The starting design is an antibody Fv that sits across a helix of its target, a bacterial RelE/ParE family toxin from a type II toxin-antitoxin system.

Target sequence: MEFEVIFYETENGQKPVEDFLLSLNTKMRTKMVQMMEILEDKGLALREPYTKPLGDGIFELRCKLASDISRALFFFYIGQKIIVTNGFIKKTMKTPQKEIRLAQERRADYIRRMEEAK

Starting design: VH: QITLKESGPTLVKPTQTLTLTCTFSGFSPNSKSESSSWIRQPPGKALEWLALISRFDFTFNNPSLKSRLTVTKDTSKNQVVLTMTNMDPVDTATYYCARGRSIRIFGYWGQGTLVTVSS VL: DIQMTQSPSSLSTSVGDRVTITCRASQGIEFFLAWYQQKPGKAPKLLIYEISTLQSGVASRFSGSGSGTDFTFTISSLQPEDVATYFCQQGYDYRFTFGQGTKLEIK

Computed backbone of the complex, before any changes:
């Protein structure tokens, strides 16, 4: 079953996920894009070590390259969609709570705007 | 029915810049994530991947050629364009465009165009 | 980069025979292995991706197997229309590489 990865955009058109990806060096950016395409192909079947559930319907996509670890948070939306909310570089194993809260906030904003467009 | 067609010059002189256009048709208005790649095959030799542009508009080039390659797309014309600078006789090959389910899989190919580089 | 080495480089056999082509990667490539068929003067055609998944519209006589660095492509019963060159391809690293090809002919 194929999903579609969509990057969260703010109401005024800012693209924080795209900006994060562009801030990465070429090798890490390539790996992140590859992992997002794998996520599109496999959806829920993509498990540890590539993804991790963080609770409350928020998931983490993990991308390791040598000693560097980049992560992106995402949630599943109706219509076979995966919404990537934020990305960050993590030096510890535990996902920062602020990033989880940001993902939850962006999820609420995304859902609200999709419901208003109906 | 998805189709792809390469267009551009078939004869190029050494040092010139090659520009090839891939025009595709038959895609759904609800296009899935698809990446477009350029791949070449010198006569009698293995395929060599050159470059791609992902559906997110990130580009990736073969590191051995990266300074020579530029890939762009024009969604309104259903086109992907390869520019390759400083052509040399060793670059003589059939050039293919391909589209796939992901950047890793080349599911649909054009017929190819032979580009000959000679003085 | 990841080198893909095919064996044999050419093969001549009879209609109805079982054909086996191998592909070895210079390092582990997980499930990121595809097989293509190319007939003279034509573009490659995707047959198999992710080691063993048949592309839509591809005959069931084609199959793939393997893991790690060693992969096998099989035609269970060779047909006249299967005369072609066959290539493996890795998609594990962003510098995608192809095997040199195996030319399959009928005696």
């Amino acid at each position: 079953m194929e999903f579609e990865v969509i990057f969260y955009e703010t109401e005024n058109g800012q693209k924080p996920v795209e900006d994060f990806l562009l801030s990465l060096n070429t090798k890490m950016r390539t790996k992140m894009v590859q992992m997002m395409e794998i996520l599109e192909d496999k959806g829920l079947a993509l498990r540890e070590p590539y993804t991790k559930p963080l609770g409350d319907g928020i998931f983490e996509l993990r991308c390791k390259l040598a000693s560097d670890i980049s992560r992106a948070l995402f949630f599943f939306y109706i219509g076979q969609k995966i919404i990537v909310t934020n990305g960050f570089i993590k030096k510890t194993m535990k996902t920062p709570q602020k990033e989880i809260r940001l993902a939850q906030e962006r999820r609420a904003d995304y859902i609200r705007r999709m419901e208003e467009a109906k | 029915q998805i189709t792809l067609k390469e267009s551009g010059p078939t004869l190029v002189k050494p040092t010139q810049t090659l520009t090839l256009t891939c025009t595709f048709s038959g895609f759904s208005p609800n296009s899935k994530s698809e990446s477009s790649s350029w791949i070449r095959q010198p006569p009698g030799k293995a395929l060599e991947w050159l470059a791609l542009i992902s559906r997110f508009d990130f580009t990736f080039n073969n590191p051995s050629l990266k300074s020579r390659l530029t890939v762009t797309k024009d969604t309104s014309k259903n086109q992907v364009v390869l520019t390759m600078t400083n052509m040399d006789p060793v670059d003589t090959a059939t050039y293919y465009c391909a589209r796939g389910r992901s950047i890793r899989i080349f599911g649909y190919w054009g017929q190819g165009t032979l580009v000959t580089v000679s003085s | 980069d990841i080198q893909m080495t095919q064996s044999p480089s050419s093969l001549s056999t009879s209609v109805g025979d079982r054909v086996t082509i191998t592909c070895r990667a210079s390092q582990g490539i997980e499930f990121f292995l595809a097989w293509y068929q190319q007939k003279p003067g034509k573009a490659p055609k995707l047959l198999i991706y992710e080691i063993s998944t048949l592309q839509s519209g591809v005959a069931s006589r084609f199959s793939g197997s393997g893991s790690g660095t060693d992969f096998t492509f099989t035609i269970s019963s060779l047909q006249p229309e299967d005369v072609a060159t066959y290539f493996c391809q890795q998609g594990y690293d962003y510098r995608f590489t192809f095997g040199q090809g195996t030319k399959l002919e009928i005696k």

Nothing here has been assayed: all structures and effects on binding are model predictions. Residues are numbered sequentially along each chain, not by an antibody scheme.

Heavy-chain Phe56, Phe58 and Phe60 in CDR-H2 cover a largely nonpolar patch that includes target Phe7, Leu21, Leu22, Thr30 and Val33. CDR-H3 lies over target Gln34, and light-chain Phe31 and Phe32 rest on target Ile38. Salt bridges join heavy-chain Lys32 and Arg55 to target Glu2 and Glu40 respectively, and light-chain Glu50 to target Lys42. Each mutant is made from, and compared with, the best design so far, called the parent.

## Mutant 1

Predicted binding after heavy-chain Phe60→Glu and light-chain Glu30→Trp deteriorates sharply. In the parent, heavy-chain Phe60 lies against target Arg29 and Thr30, while light-chain Glu30 only grazes target Tyr50. The mutant cannot be placed reliably, so its contacts are unknown. Losing the phenyl ring may cost more than a carboxylate near the arginine can repay, but the tryptophan could also be responsible. The parent stays.

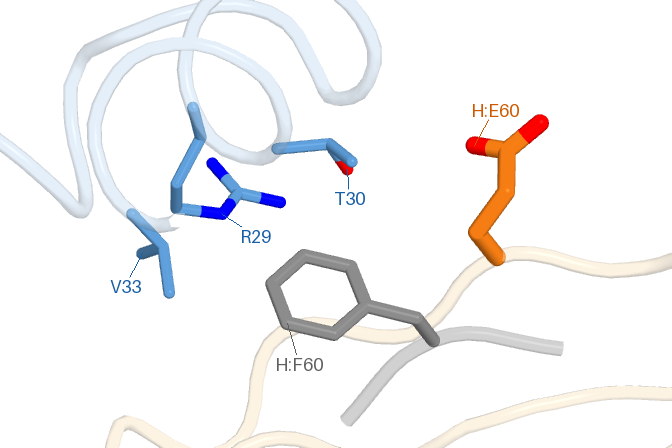
Heavy-chain Phe60→Glu beside target Arg29, Thr30 and Val33, with the old side chain gray, the new one orange and the target's residues blue. Here and below, any dashes link polar atoms that lie close in one sampled model; the text follows the consensus of the predictions, so the two can differ.

## Mutant 2

Grafting heavy-chain Ser54→Pro and Phe60→Tyr onto the parent greatly loosens its modelled grip. Ser54 sits at the fringe of target Val33 and Glu37, and no dependable structure shows where either new residue goes. Tyrosine keeps an aromatic ring for target Arg29 and Thr30, so the trouble may be its added hydroxyl or a proline distorting CDR-H2. Neither mutation is kept.

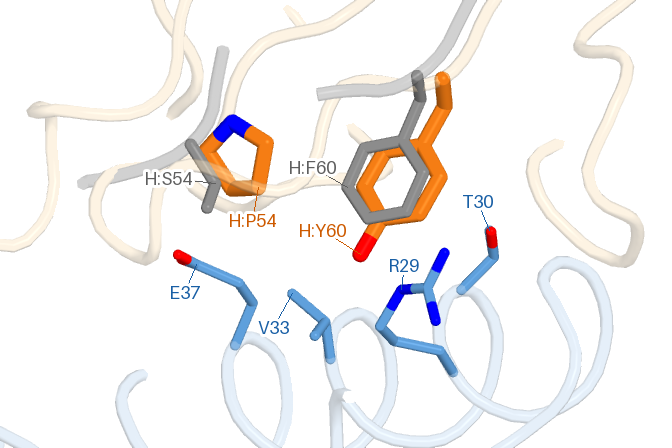
Heavy-chain Phe60→Tyr and Ser54→Pro with target Arg29, Thr30, Val33 and Glu37.

## Mutant 3

The mutant with heavy-chain Arg101→Lys and Ser102→Gln plus light-chain Glu50→Asp and Tyr94→Lys is expected to bind worse. Heavy-chain Lys101 gains a salt bridge to target Glu2, and Gln102 a hydrogen bond to target Asp41. Light-chain Lys94 still meets target Thr30 and also lies against target Lys27. Light-chain Asp50 keeps the bridge to target Lys42 but comes close to target Asp41. Repulsion between like charges may outweigh the new bonds. The parent is unchanged.

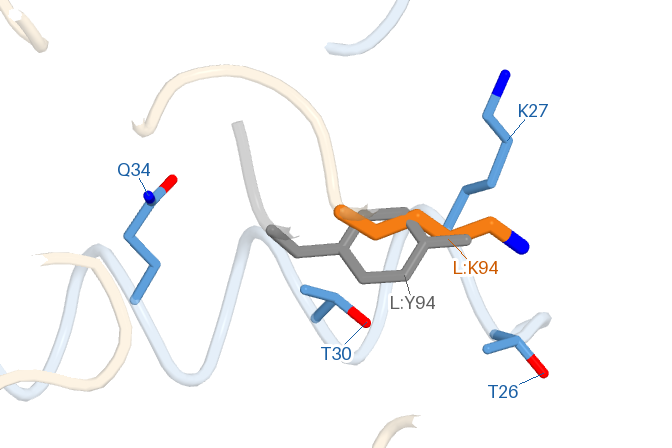
Light-chain Tyr94→Lys with target Thr26, Lys27, Thr30 and Gln34.

## Mutant 4

For heavy-chain Phe58→Trp, Ile103→His and Arg104→Phe with light-chain Asp93→Ser, the predicted call is enhanced binding. Heavy-chain Arg104 holds a positive charge near target Lys31 in the parent. Phenylalanine removes that charge and spreads over target Thr30, Val33 and Gln34, an uncharged surface suited to a ring. Heavy-chain Trp58 reaches target Phe7 while giving up Arg29, and His103 has a backbone hydrogen bond to target Gln34 where isoleucine has one to Glu37.

Light-chain Ser93 meets target Leu65, and the neighbouring light-chain Tyr92 gains hydrogen bonds to target Lys31 and Ala66. Less repulsion and closer packing plausibly both help, though no single mutation can be credited. All four pass into the new parent.

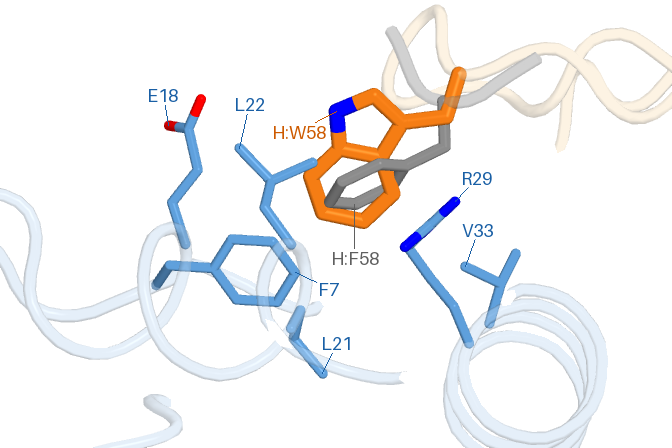
Heavy-chain Phe58→Trp among target Phe7, Glu18, Leu21, Leu22, Arg29 and Val33.

## Mutant 5

Computed binding after heavy-chain Phe60→Asn and Phe104→Thr deteriorates. Phe60 covers target Thr26, Arg29 and Thr30, whereas asparagine just skims the two threonines. Thr104 keeps target Gln34 but lets go of Thr30 and Val33. Heavy-chain Trp58 also loses target Phe7, and His103 its bond to target Gln34. Small polar side chains seem unable to cover the helix as the two rings do, and the parent stands.

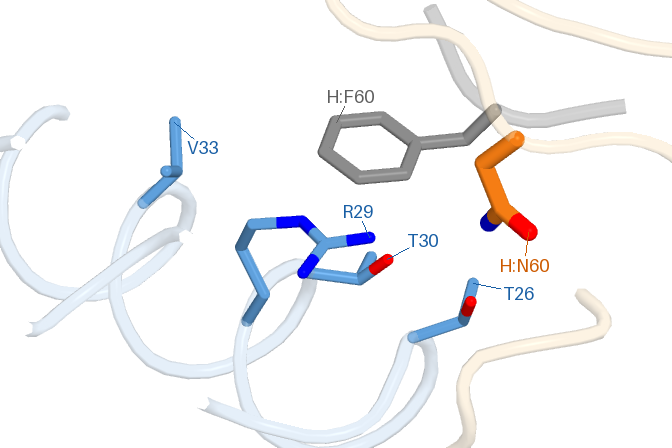
Heavy-chain Phe60→Asn with target Thr26, Arg29, Thr30 and Val33.

## Mutant 6

Adding heavy-chain Phe56→Met, Ser102→Tyr and Phe104→Thr and light-chain Phe32→Asp to the parent severely loosens its predicted grip. No trustworthy complex emerges. Three rings go at once: heavy-chain Phe56 from target Phe7 and Val33, heavy-chain Phe104 from the helix, and light-chain Phe32 from target Lys31, Gln34, Met35 and Ile38. That lost packing is a likely cause, though a bulky tyrosine near target Ile38 and Asp41 may contribute. The mutations are dropped.

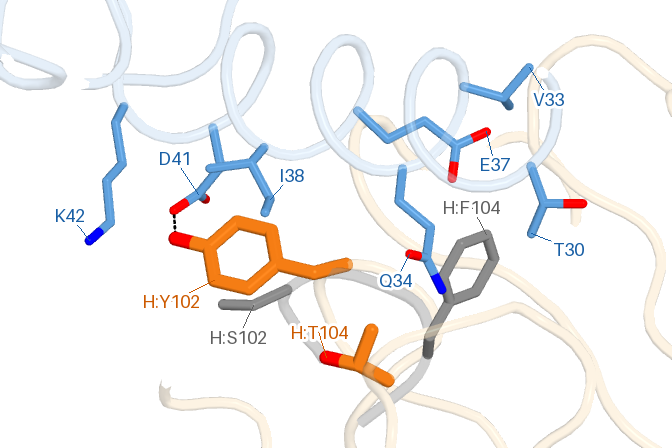
Heavy-chain Ser102→Tyr and Phe104→Thr with target Thr30, Val33, Gln34, Ile38 and Asp41.

## Mutant 7

The mutant carrying heavy-chain Arg55→Lys, Phe60→Ala and Phe104→Glu and light-chain Tyr94→Trp is predicted to bind worse. Heavy-chain Lys55 preserves the salt bridge to target Glu40 but lacks arginine's hydrogen bond to the backbone of target Val5. Heavy-chain Ala60 hardly reaches target Thr30, Glu104 retains only target Gln34, and Trp58 slips off target Phe7 and Leu22. Light-chain Trp94 covers the same residues as tyrosine, so the thinner heavy-chain contact is the likelier explanation. The parent remains.

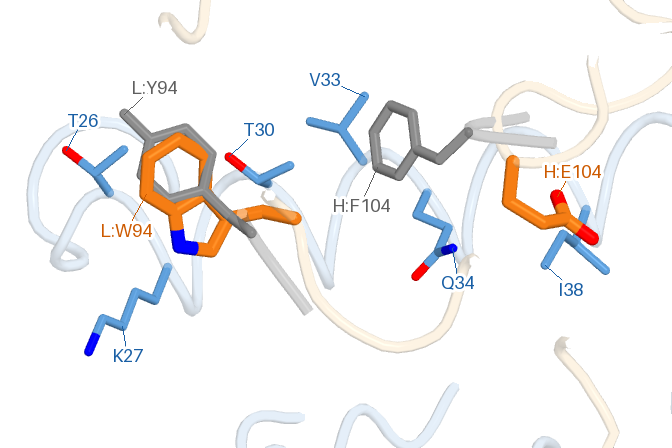
Light-chain Tyr94→Trp and heavy-chain Phe104→Glu with target Thr26, Lys27, Thr30, Val33 and Gln34.

## Mutant 8

For heavy-chain Lys32→Leu with light-chain Gly91→Gln, Tyr92→Met and Tyr94→His, the prediction is much reduced binding. In the parent, these light-chain residues form hydrogen bonds to target Lys31, Gln34 and Ala66 and cover target Thr26, Lys27 and Thr30. Heavy-chain Lys32 lies by target Glu2 and Glu4. Methionine lacks tyrosine's hydroxyl, glutamine needs far more room than glycine, and leucine offers acids no countercharge. With the mutant's position unresolved, any of these could matter. None is kept.

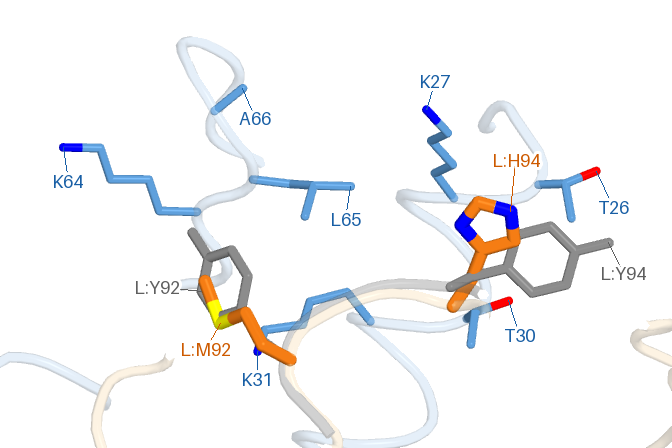
Light-chain Tyr92→Met and Tyr94→His with target Lys27, Thr30, Lys31, Leu65 and Ala66.

## Mutant 9

Modelled binding after heavy-chain Phe56→Met and light-chain Glu30→Arg, Phe32→His and Gly91→Thr deteriorates greatly, and the Fv finds no well-defined placement. The parent's light-chain Glu30 hydrogen-bonds to target Tyr50, and arginine reverses its charge. As in mutant 6, heavy-chain Phe56 and light-chain Phe32 are both replaced, which suggests that their packing on the target matters without showing which counts more. The parent is retained.

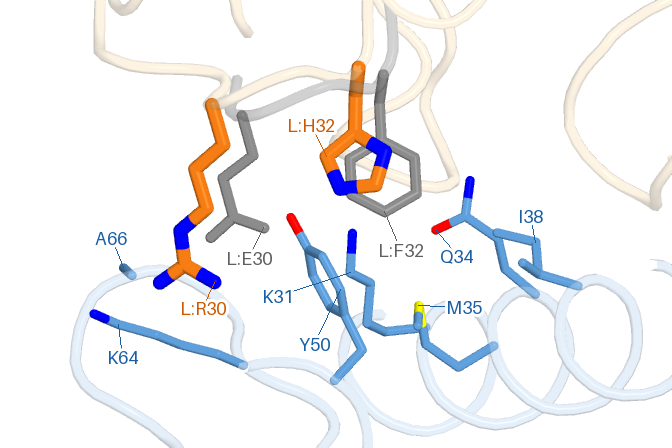
Light-chain Phe32→His and Glu30→Arg, laid onto the parent's pose, with target Lys31, Gln34, Met35, Ile38 and Tyr50.

## Mutant 10

Grafting heavy-chain Ser31→Asp, Ser35→Glu, Ser54→Arg and Phe104→Asn onto the parent makes its computed grip far looser. The new contacts cannot be read with confidence. In the parent, Ser31 bonds through its backbone to target Glu2, and Ser35 and Ser54 border target Glu37. The new acids could be repelled by those glutamates, while asparagine gives up the ring over target Thr30, Val33 and Gln34. Nothing carries forward.

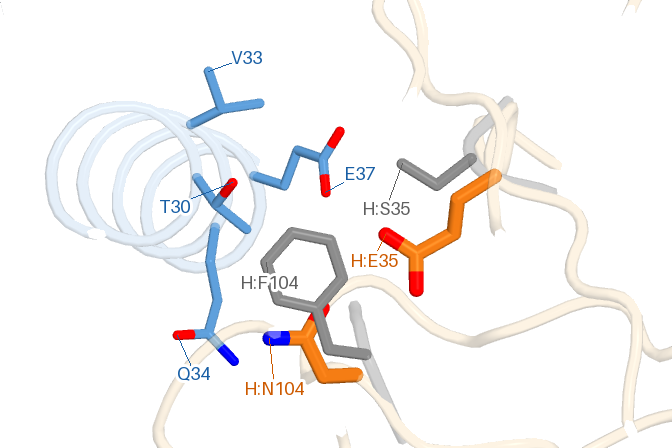
Heavy-chain Phe104→Asn and Ser35→Glu with target Thr30, Val33, Gln34 and Glu37.

## Mutant 11

The mutant with heavy-chain Phe56→Val, Phe60→Val and His103→Leu and light-chain Tyr94→Lys is expected to bind far worse, and its orientation on the target is uncertain. Valine is nonpolar but short, so it probably cannot reach as the phenylalanines do, to target Phe7 and Val33 on one side and Thr26, Arg29 and Thr30 on the other. The other two mutations may share the blame. The parent stays.

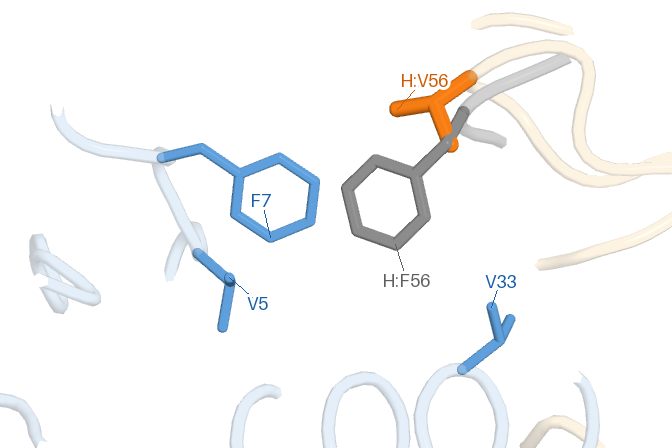
Heavy-chain Phe56→Val, laid onto the parent's pose, with target Val5, Phe7 and Val33.

## Mutant 12

For light-chain Gly91→Ser and Arg95→Pro, the predicted call is stronger binding. Ser91 keeps glycine's backbone hydrogen bond to target Gln34. Pro95 only brushes target Lys27, where arginine has no lasting contact, but light-chain Tyr94 gains a backbone hydrogen bond to that lysine. Heavy-chain Trp58 loses target Phe7. Proline may hold CDR-L3 in a useful shape, although its effect is not separated from serine's. Both mutations enter the parent.

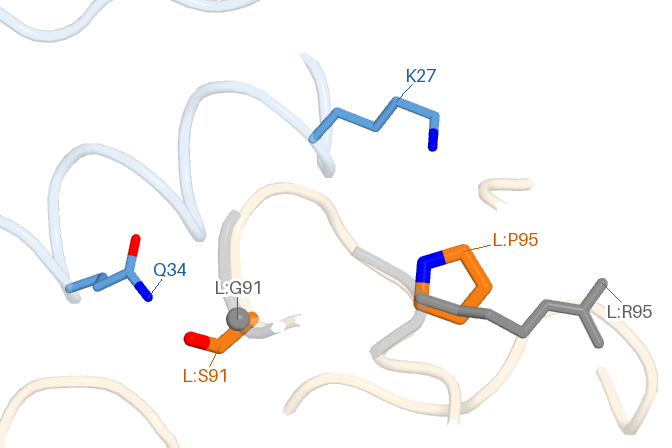
Light-chain Gly91→Ser and Arg95→Pro with target Lys27 and Gln34.

## Mutant 13

Predicted binding after heavy-chain Phe60→Asn, Arg101→Ile and Phe104→Arg and light-chain Phe31→Arg falls steeply, leaving no credible model of the complex. The two heavy-chain rings around target Thr30 disappear, as does the light-chain ring on target Ile38 and Tyr50. Heavy-chain Arg104 may also restore the starting design's repulsion with target Lys31. The mutant is set aside.

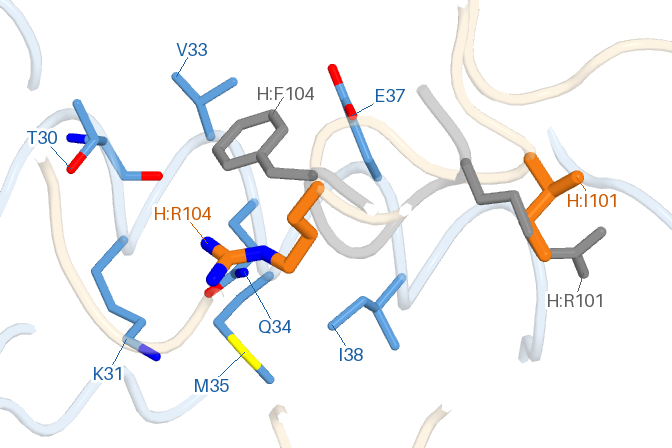
Heavy-chain Phe104→Arg and Arg101→Ile, laid onto the parent's pose, with target Thr30, Lys31, Val33, Gln34 and Glu37.

## Mutant 14

Putting heavy-chain Arg101→Glu and His103→Ser and light-chain Phe31→Met and Tyr94→Ser into the parent improves its modelled grip. The mutated residues' own contacts do not explain this. Heavy-chain Glu101 has no persistent partner, and Ser103 makes only glancing contact with target Gln34 and Ile38. Light-chain Met31 keeps target Tyr50 but loses Ile38, and Ser94 retains just the backbone bond to target Lys27.

The benefit may be indirect: heavy-chain Arg55 gains a salt bridge and hydrogen bonds to target Glu37, perhaps outweighing packing lost at target Val33 and Ile38. This mutant becomes the parent.

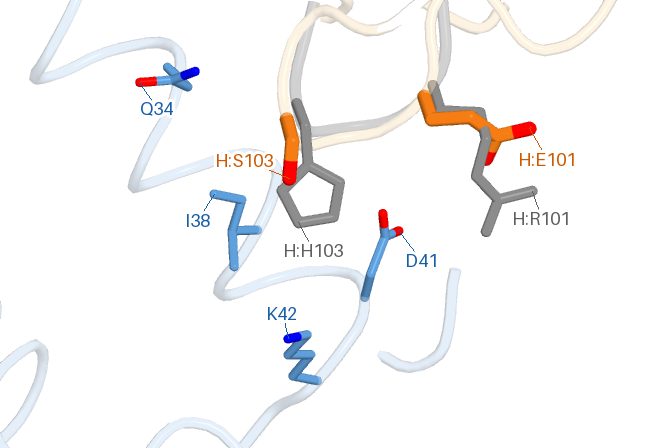
Heavy-chain His103→Ser and Arg101→Glu with target Gln34, Ile38, Asp41 and Lys42.

## Mutant 15

The mutant with heavy-chain Asn30→Gly, Ser102→Thr, Ser103→Met and Phe104→His is predicted to bind about equally well. Heavy-chain position 30 stays clear of the target. Thr102 and Met103 add packing across target Val33, Gln34, Glu37 and Ile38, while His104 leaves phenylalanine's site for target Ile38. Heavy-chain Arg55 loses its salt bridge to target Glu37, and Glu101 approaches the like charge of target Asp41. Gains and losses appear to cancel, and the parent is kept.

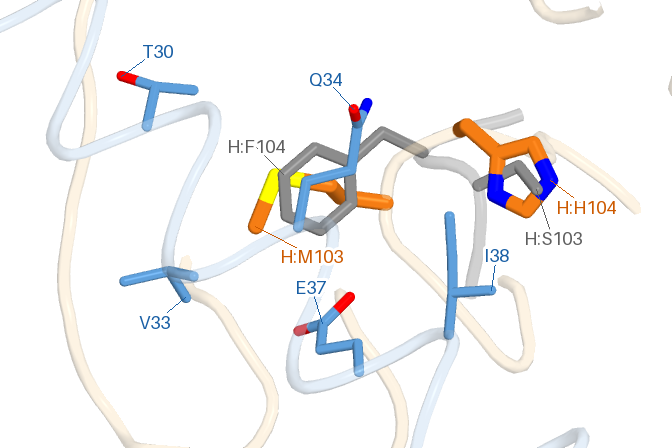
Heavy-chain Ser103→Met and Phe104→His, with the parent laid onto the mutant's pose, beside target Thr30, Val33, Gln34, Glu37 and Ile38.

## What the target wants

The best design is mutant 14, which includes the changes from mutants 4 and 12, with heavy-chain position 103 mutated again to serine. It has a confidently modelled interface and is predicted to bind far better than the start.

Final design: VH: QITLKESGPTLVKPTQTLTLTCTFSGFSPNSKSESSSWIRQPPGKALEWLALISRFDWTFNNPSLKSRLTVTKDTSKNQVVLTMTNMDPVDTATYYCARGESSFIFGYWGQGTLVTVSS VL: DIQMTQSPSSLSTSVGDRVTITCRASQGIEMFLAWYQQKPGKAPKLLIYEISTLQSGVASRFSGSGSGTDFTFTISSLQPEDVATYFCQQSYSSPFTFGQGTKLEIK

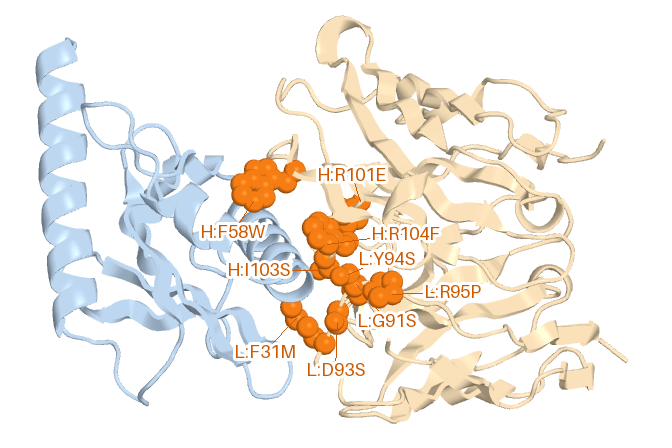
The whole final complex, with the target pale blue, the binder pale orange and side chains that differ from the start as orange spheres.

The predictions favor aromatic cover on and beside the target's helix. Heavy-chain Phe56 lies on target Val5, Val33 and Met36, and Trp58 on target Leu21 and Leu22. Heavy-chain Phe60 and Phe104 share target Thr30 and Val33, while light-chain Phe32 covers target Lys31, Gln34, Met35 and Tyr50. Every mutant combines mutations, so these preferences are inferred from patterns.

Around that core, the predictions favor complementary charge: heavy-chain Arg55 facing target Glu37, Glu40 and Asp41, heavy-chain Lys32 facing target Glu40, and light-chain Glu50 facing target Lys42. They also favor a CDR-L3 with light-chain Ser91, Tyr92, Ser94 and Pro95, whose backbone bonds to target Lys27, Lys31 and Gln34 and whose tyrosine reaches the target loop around Leu65. Serine can suffice at heavy-chain 103 and light-chain 94, and methionine at light-chain 31.

They disfavor trading the core rings for small or charged side chains, and placing like charges near target Lys31 or the acidic patch. Added contacts alone do not ensure better predicted binding.